# Shaping a helical minibinder against UPF0102 protein DRP46_12710

The starting design was a 67-residue minibinder with three helices and a loop joining the first two. Its target was UPF0102 protein DRP46_12710, from a candidate division Zixibacteria bacterium. All structures and binding outcomes here were predicted from modeled interfaces, and none was measured. The model could not settle how the starting design sat on the target, so it offered no dependable contacts to build on.

Target sequence: MFKLPSKKPEDTRHKGRSYEQQAESYLISKGYTILERNWQASHKEIDLIAQKDDTITFVEVKGARSSKFGHPAEKVDRRKQMNLVAAAERYISENGLHGYDFQIDLITIFKGRLEHYPNAFECAD

Starting binder: MSREERRRAIRNFRRLVKELERESGLPYLPGPSSLLRAYREAVERGESYEEFAARALEKIREWLARQ

Modelled complex:
């Protein structure tokens, strides 16, 4: 059944927002439902996991280092990409979501400008 | 599950999350992945949205009472 934490999470809406929180707000404004924030399982990490329509979207958020992201063809590190795919597969398996479509997106934040790159990484078969 | 049934379940899930967020008073619902799994299982068993939503609301209210 539905699992709730022991304590009610802190309301941080009135605090300065991290890059992850800014990305989250953007996704919510675009109609996404956030499923996880900073999801971790063993050695696997995903910054945000969200759902829109019948697609589960795994999001990598990059900020402050975005001089590299002013060039759309610039890649995330290959090792990080492989880790994201493995983490996404783990999440799908743990939650029985094999019937959904899924994709991995990149959100970059630089000097207050947010850019969203849908399907930035191919999920390996 | 048919494509149409899955789409309806997704719309219902989004509605449920918003309703539970309002009930809890939080900017976003804690534990949405477990709710998605539970609701998907409930849909597969033929439980109505109203029945599942009522149980989820009760769980939120019980949880709030412990805070």
């Amino acid at each position: 059944m539905f699992k709730l934490p022991s304590k009610k999470p802190e309301d941080t809406r009135h605090k300065g927002r991290s890059y992850e929180q800014q990305a989250e707000s953007y996704l919510i404004s675009k109609g996404y439902t956030i499923l996880e924030r900073n999801w971790q399982a063993s050695h696997k990490e995903i910054d945000l996991i969200a759902q829109k329509d019948d697609t589960i979207t795994f999001v990598e958020v990059k900020g402050a280092r975005s001089s590299k992201f002013g060039h759309p063809a610039e890649k995330v590190d290959r090792r990080k990409q492989m880790n994201l795919v493995a983490a996404a597969e783990r999440y799908i398996s743990e939650n029985g979501l094999h019937g959904y479509d899924f994709q991995i997106d990149l959100i970059t934040i630089f000097k207050g400008r947010l850019e969203h790159y849908p399907n930035a990484f191919e999920c390996a078969d | 599950m048919s494509r149409e049934e899955r789409r309806r379940a997704i719309r219902n899930f989004r509605r449920l999350v918003k309703e539970l967020e309002r009930e809890s008073g939080l900017p976003y619902l804690p534990g949405p992945s477990s709710l998605l799994r539970a609701y998907r299982e409930a849909v597969e068993r033929g439980e109505s949205y109203e029945e599942f939503a009522a149980r989820a609301l009760e769980k939120i209210r019980e949880w709030l009472a412990r805070q």

Each trial made one or two swaps in the best design so far and was compared with it. Swaps were carried forward only when the new design ranked higher.

## 1. Pro27Asp

Pro27Asp, in the binder's loop, left predicted binding about the same. The swap traded a rigid ring for a negative charge and a freer backbone. Neither version had a reliable placement on the target, so no contacts could be compared, and the starting design was kept.

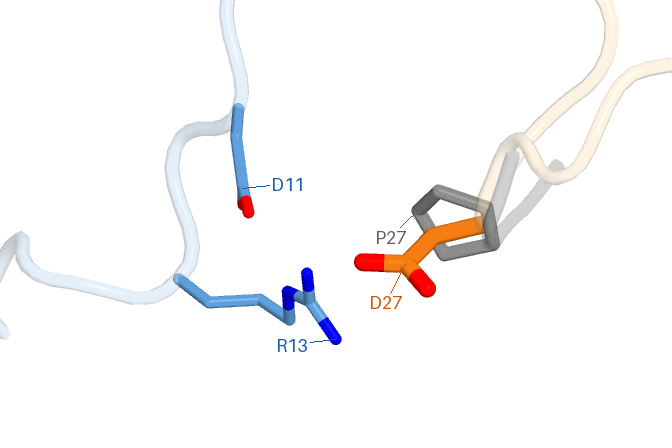
Pro27Asp is shown with target Asp11 and Arg13, with the old side chain in gray, the new one in orange and target residues in blue. In every panel, a dashed line is a polar contact in that particular model; some don't hold up in repeat predictions, and the text doesn't count them.

## 2. Ser24Glu and Leu35Phe

With Ser24Glu in helix 1 and Leu35Phe in helix 2, the binder ranked lower, and both swaps were dropped. One added charge and the other aromatic bulk. The binding mode remained uncertain, and this trial alone could not separate their effects.

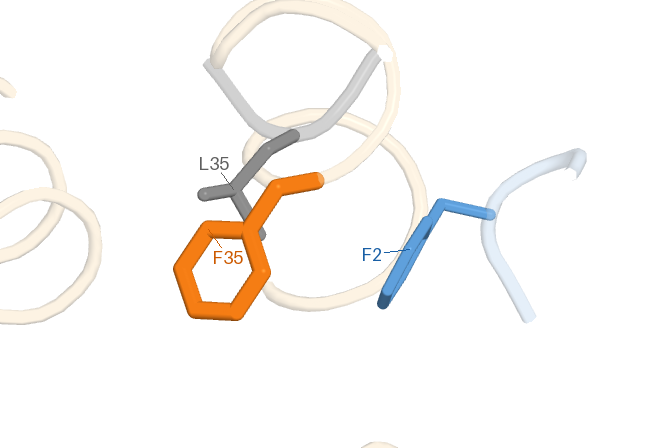
The binder's Leu35Phe swap is shown with target Phe2.

## 3. Phe13Glu

Phe13Glu, in helix 1, was expected to reduce affinity and was not kept. Replacing an oily ring with a carboxylate is generally costly wherever the side chain is shielded from water, but without a trustworthy complex that explanation stayed a guess.

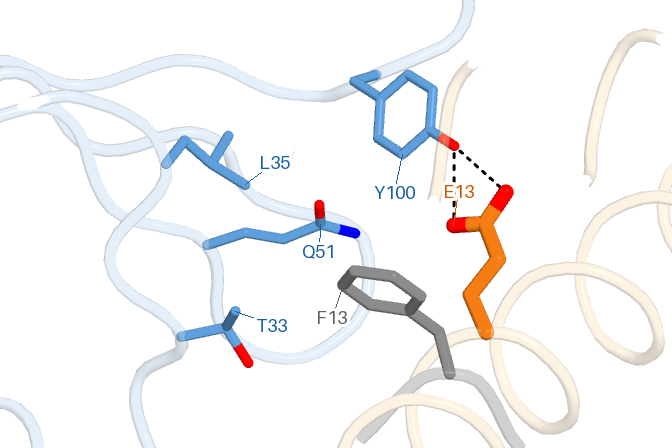
Phe13Glu appears with target Thr33, Leu35, Gln51 and Tyr100.

## 4. Leu35Phe

Predicted binding was weaker with Leu35Phe alone, so the binder kept its leucine. This helix 2 swap was therefore unfavorable even without Ser24Glu, whose own effect remained unknown. There were no dependable contacts to show why the ring fared worse.

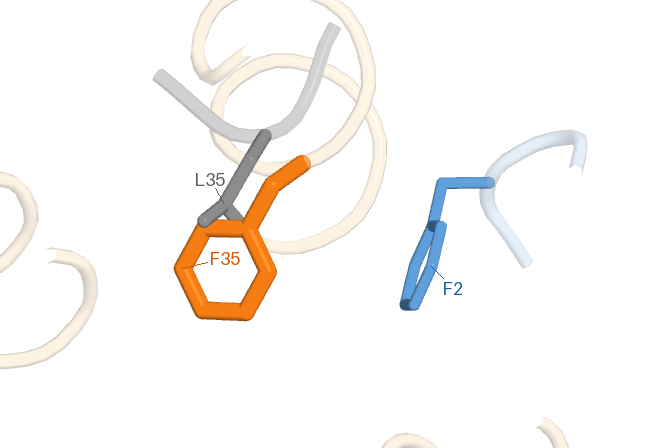
Leu35Phe is drawn with target Phe2.

## 5. Leu26Val and Tyr28Phe

The loop swaps Leu26Val and Tyr28Phe made the design less likely to bind, by the model, and were discarded. Both were chemically modest, shortening a hydrophobic side chain and removing a hydroxyl. With the placement unresolved and the swaps made together, neither could be singled out.

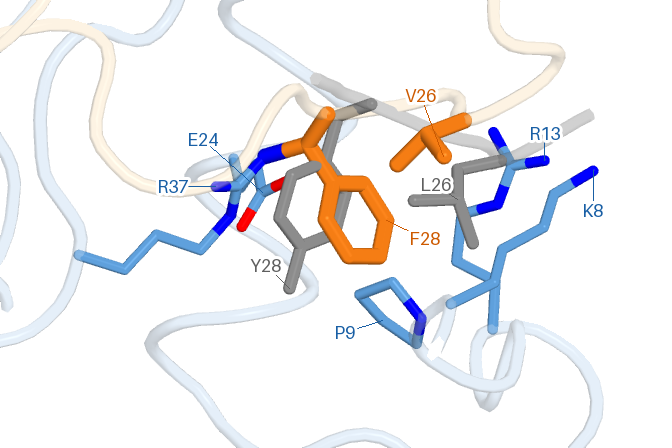
Leu26Val and Tyr28Phe are shown with target Lys8, Pro9, Arg13, Glu24 and Arg37.

## 6. Arg6Leu

Arg6Leu, early in helix 1, ranked lower, and the arginine stayed. Leucine offers nonpolar surface but has neither arginine's charge nor its side-chain hydrogen bond donors. The modeled complexes were too uncertain to say which difference mattered.

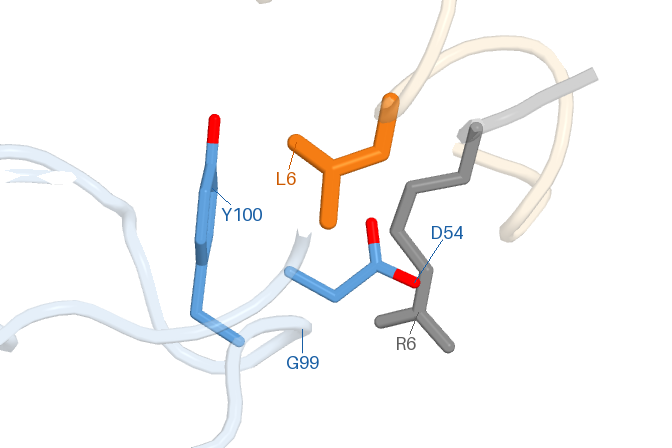
Arg6Leu appears with target Asp54, Gly99 and Tyr100.

## 7. Leu20Ala

Leu20Ala weakened predicted binding and was set aside. Alanine suits a helix well, so lost hydrophobic packing seemed a likelier cause than disruption of helix 1, though no reliable contacts backed that inference.

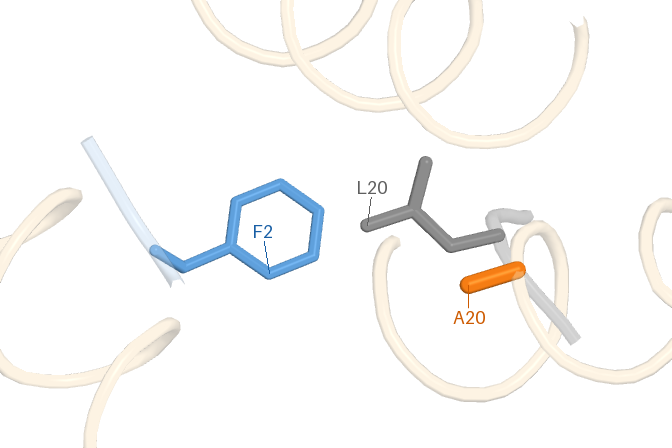
Leu20Ala is shown with target Phe2.

## 8. Ser33Asp and Arg40Leu

Together, Ser33Asp and Arg40Leu were expected to reduce affinity, and neither was retained. Both made helix 2 less positive, one by adding an acid and the other by removing a base. The binder still lacked a well-defined position, leaving the cause open.

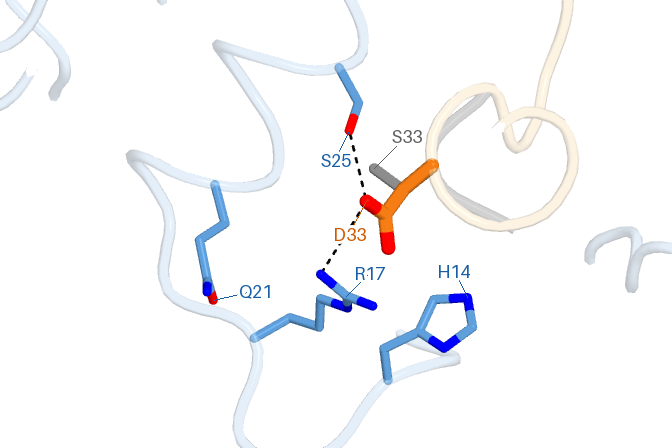
Ser33Asp is shown with target His14, Arg17, Gln21 and Ser25, with the old binder superimposed on the new pose.

## 9. Pro30Val

The design carrying Pro30Val ranked lower, so the proline remained. Removing its ring may have loosened the binder's loop, but the model supplied no firm interface against which to check that idea.

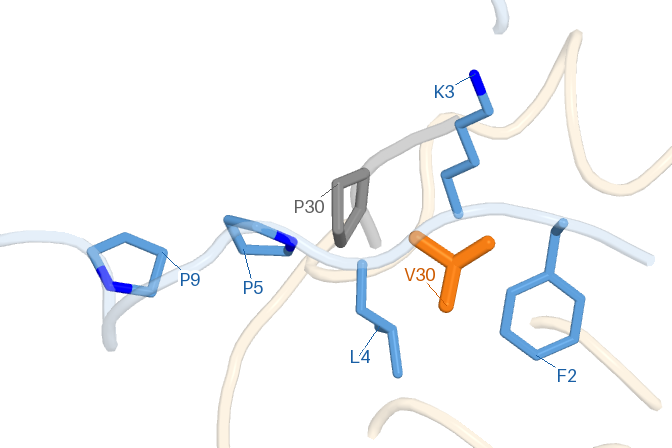
Pro30Val is drawn with target Phe2, Lys3, Leu4, Pro5 and Pro9.

## 10. Val17Pro and Leu26Lys

Predicted binding was weaker after Val17Pro in helix 1 and Leu26Lys in the loop, and the pair was dropped. Proline interrupts a helix's backbone hydrogen bonds, while lysine put a charge where a hydrophobic group had been. Either could have mattered, and the uncertain docking did not distinguish them.

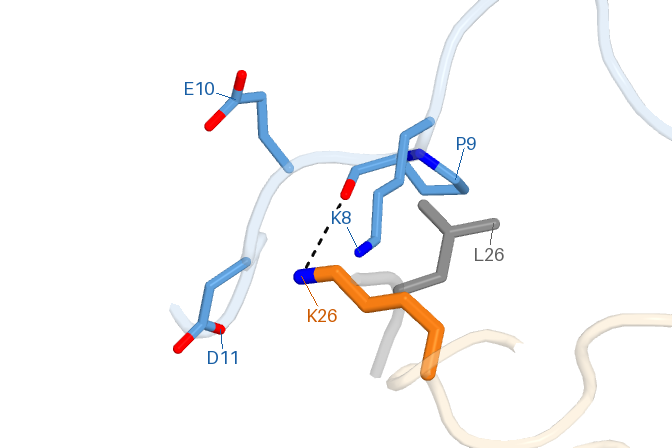
Leu26Lys appears with target Lys8, Pro9, Glu10 and Asp11.

## 11. Leu20Phe and Ser34Trp

Leu20Phe in helix 1 and Ser34Trp in helix 2 left the design less likely to bind, by the model. Aromatic rings can bury considerable surface when they fit, but these produced no settled interface to interpret. The starting sequence remained the best design so far.

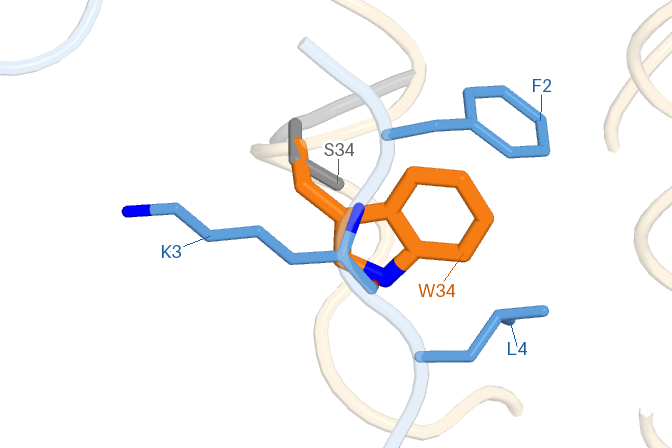
Ser34Trp is shown with target Phe2, Lys3 and Leu4.

## 12. Ile10Leu

Ile10Leu, in helix 1, made predicted binding far stronger and gave the new best design so far. Where the isoleucine version had no dependable placement, this binder took up a defined position. Its Leu10 nestled against target Asp54, Thr55, Ile56 and Tyr100, and its backbone at that position hydrogen-bonded to target Gln51.

Leucine and isoleucine contain the same atoms, so the difference probably lay in shape. Isoleucine branches right beside the backbone, whereas leucine branches one carbon farther out and is more comfortable in a helix. That geometry may have let it reach the nonpolar surfaces of target Ile56 and Tyr100 without crowding.

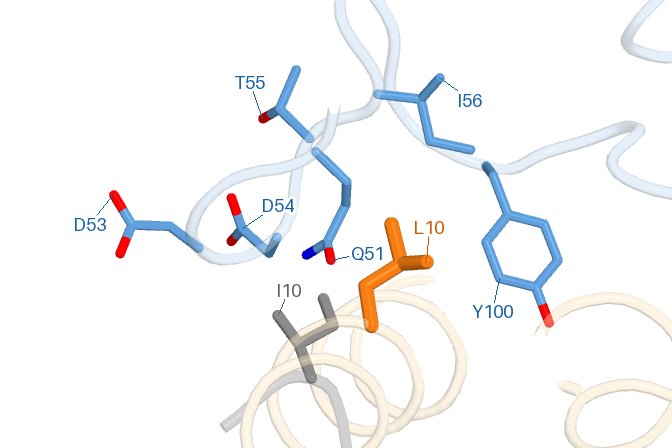
Ile10Leu is drawn with target Gln51, Asp53, Asp54, Thr55, Ile56 and Tyr100.

## 13. Lys59Glu

Lys59Glu, in helix 3, ranked far lower and was rejected. The lysine had rested against target Met1, Phe2 and Leu4 and hydrogen-bonded to the backbone of Phe2. Glutamate kept only the packing with Phe2. Farther away, binder Leu10 lost target Thr55, and binder Arg11 lost its packing and salt bridge with target Asp54. New contacts, including binder Leu35 with target Met1, did not compensate.

Lysine is a long hydrocarbon chain tipped with a hydrogen bond donor, a combination that plausibly suited the target's oily N-terminal stretch and its exposed backbone. Glutamate is shorter, and its carboxylate cannot donate that bond.

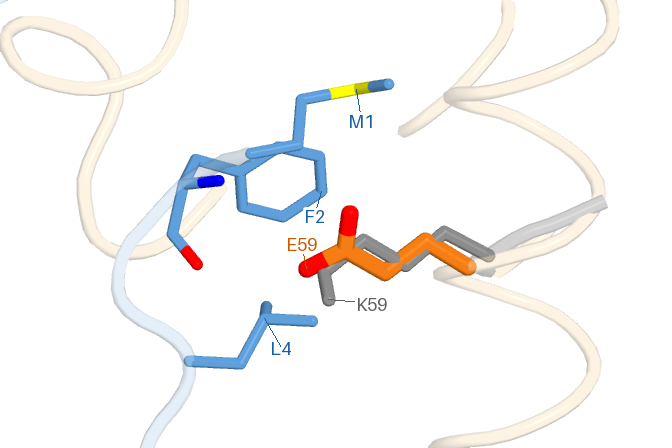
Lys59Glu appears with target Met1, Phe2 and Leu4.

## 14. Leu10Phe

Leu10Phe was expected to reduce affinity sharply, so leucine stayed. The ring still touched target Asp54, Ile56 and Tyr100 and now lay against Gln51 and Asp53, but the Thr55 contact and the backbone hydrogen bond to Gln51 disappeared. Salt bridges from binder Arg7 to target Asp101 and binder Arg11 to target Asp54 also broke, although binder Arg3 gained one with Asp54.

The larger ring probably shifted how helix 1 sat. With both isoleucine and phenylalanine far behind leucine, this site appeared to select for shape as well as hydrophobicity.

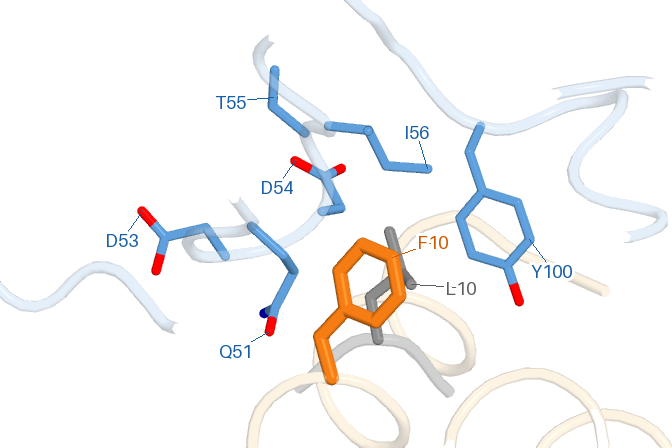
Leu10Phe is shown with target Gln51, Asp53, Asp54, Thr55, Ile56 and Tyr100.

## 15. Gly31Ser and Ser33Thr

Gly31Ser in the loop and Ser33Thr in helix 2 made the design more likely to bind, by the model, and both were carried forward. Binder Gly31 had made no consistent contact, whereas serine hydrogen-bonded to the backbone of target Lys3. Binder Thr33 preserved the old serine's hydrogen bonds to target Glu36, Tyr91 and the Leu35 backbone, kept its packing with Glu36, and added packing against Tyr91. Meanwhile, binder Leu26 lost touch with target Lys8.

Threonine retains a hydroxyl while adding a methyl group, which may have suited the neighboring aromatic ring. Since neither swap was tried alone, the gain belonged to the pair.

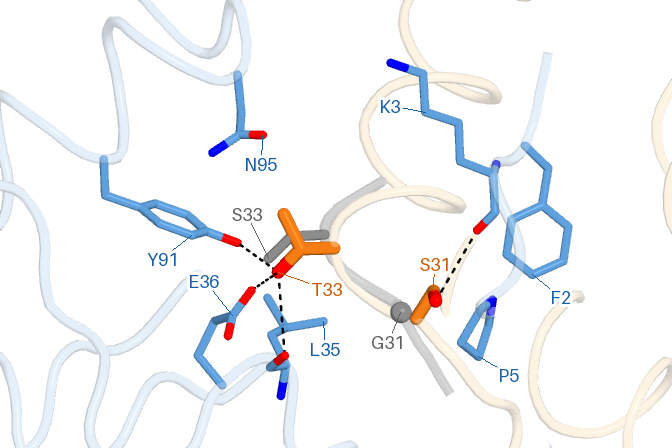
Gly31Ser and Ser33Thr appear with target Phe2, Lys3, Pro5, Leu35, Glu36, Tyr91 and Asn95.

## 16. Arg14Gln

Predicted binding was stronger with Arg14Gln, in helix 1, and the swap joined the best design so far. Arginine had lain against target Gly31 and Lys52 and hydrogen-bonded to the Gly31 backbone. Glutamine kept that bond and the Lys52 contact, while adding hydrogen bonds to target Thr33 and the backbones of target Gln51 and Asp53.

A shorter side chain whose amide both donates and accepts hydrogen bonds seemed better matched to this polar patch. Changes elsewhere may also have contributed: binder Leu20, Leu26 and Tyr28 gained packing with target Phe2, Pro9 and Arg37, respectively. Among the losses was the bond from binder Ser31 to target Lys3, suggesting that it was dispensable.

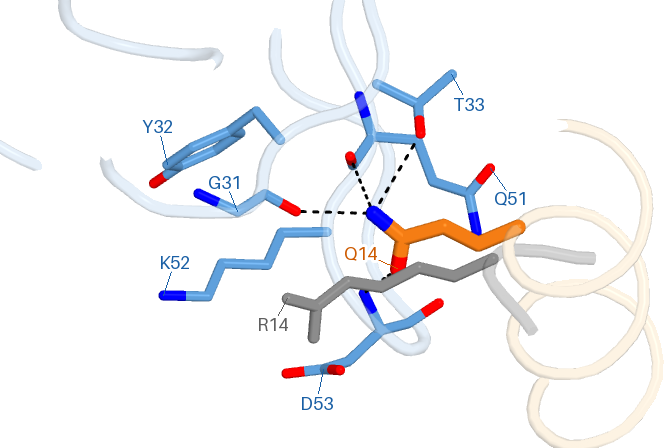
Arg14Gln is drawn with target Gly31, Tyr32, Thr33, Gln51, Lys52 and Asp53.

## 17. Arg7Tyr and Pro30Ser

Combining Arg7Tyr in helix 1 with Pro30Ser in the loop gave a design that ranked lower and was not kept. Binder Arg7 had formed salt bridges with target Asp54 and Asp101. Tyrosine touched both and hydrogen-bonded to Asp101, but could not pair with their charges. At binder position 30, proline's packing against target Leu4 gave way to a hydrogen bond from the serine's backbone to target Arg37, and binder Ile60 also lost contact with Leu4.

Lost charge pairing and poorer packing around target Leu4 were both plausible causes, and the trial could not separate them.

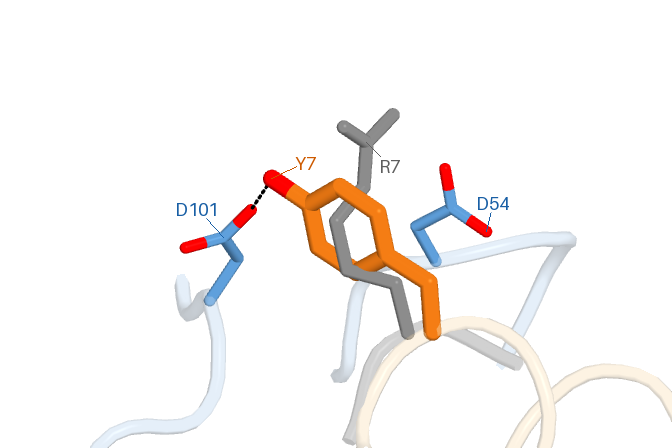
Arg7Tyr is shown with target Asp54 and Asp101.

## 18. Ala38Thr

Ala38Thr, in helix 2, left predicted binding essentially unchanged, so alanine was retained. Alanine had only grazed target Met1, while threonine packed against it and hydrogen-bonded to its backbone. The added contacts did not explain the flat result, though a bond to a potentially mobile chain end may gain little over a bond to water.

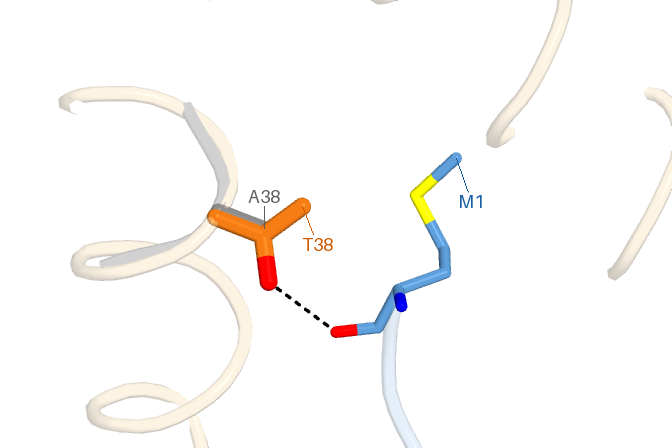
Ala38Thr appears with target Met1.

## The best design overall

The best design came from trial 16 and carried Ile10Leu, Arg14Gln, Gly31Ser and Ser33Thr. It ranked far higher than the starting design and had a confidently predicted interface.

Final binder: MSREERRRALRNFQRLVKELERESGLPYLPSPTSLLRAYREAVERGESYEEFAARALEKIREWLARQ

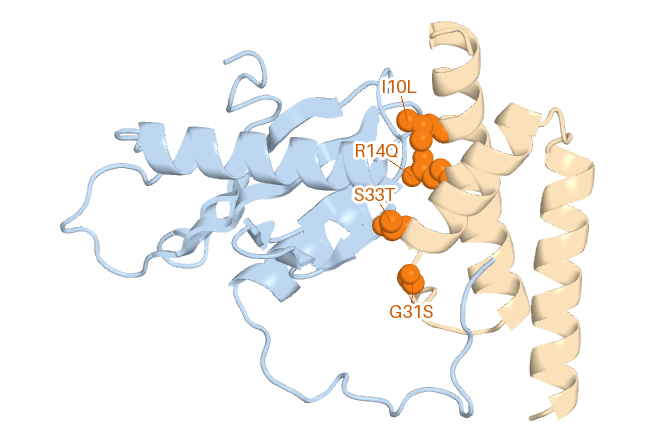
The whole final complex is shown with the target in pale blue, the binder in pale orange and the side chains that differ from the start as orange spheres.

## What this target wants from a binder

Most clearly, the predictions favored leucine at binder position 10, seated against target Thr55, Ile56 and Tyr100. Around it, binder Arg3, Arg7 and Arg11 supplied positive charge to the acidic patch of target Asp54 and Asp101, and binder Arg6 reached target Gly99 and Tyr100. At binder position 14, glutamine's amide was preferred to arginine for bonding to the target's backbone.

On helix 2, the favored design placed a small hydroxyl-bearing side chain, Thr33, against target Glu36 and Tyr91, although its benefit was seen only alongside binder Ser31. Hydrophobic binder residues, including Leu20, Pro30, Leu35, Ile60 and Trp63, covered the target's N-terminal stretch together with the long side chain of binder Lys59.

The predictions argued most strongly against isoleucine or phenylalanine at binder position 10 and glutamate at 59. Arg6Leu, Phe13Glu, Leu20Ala, Pro30Val and Leu35Phe were also disfavored, though only tested before the binder had a settled placement. Overall, the model appeared to favor matched shape and well-placed polar groups, and an extra contact did not by itself mean stronger predicted binding.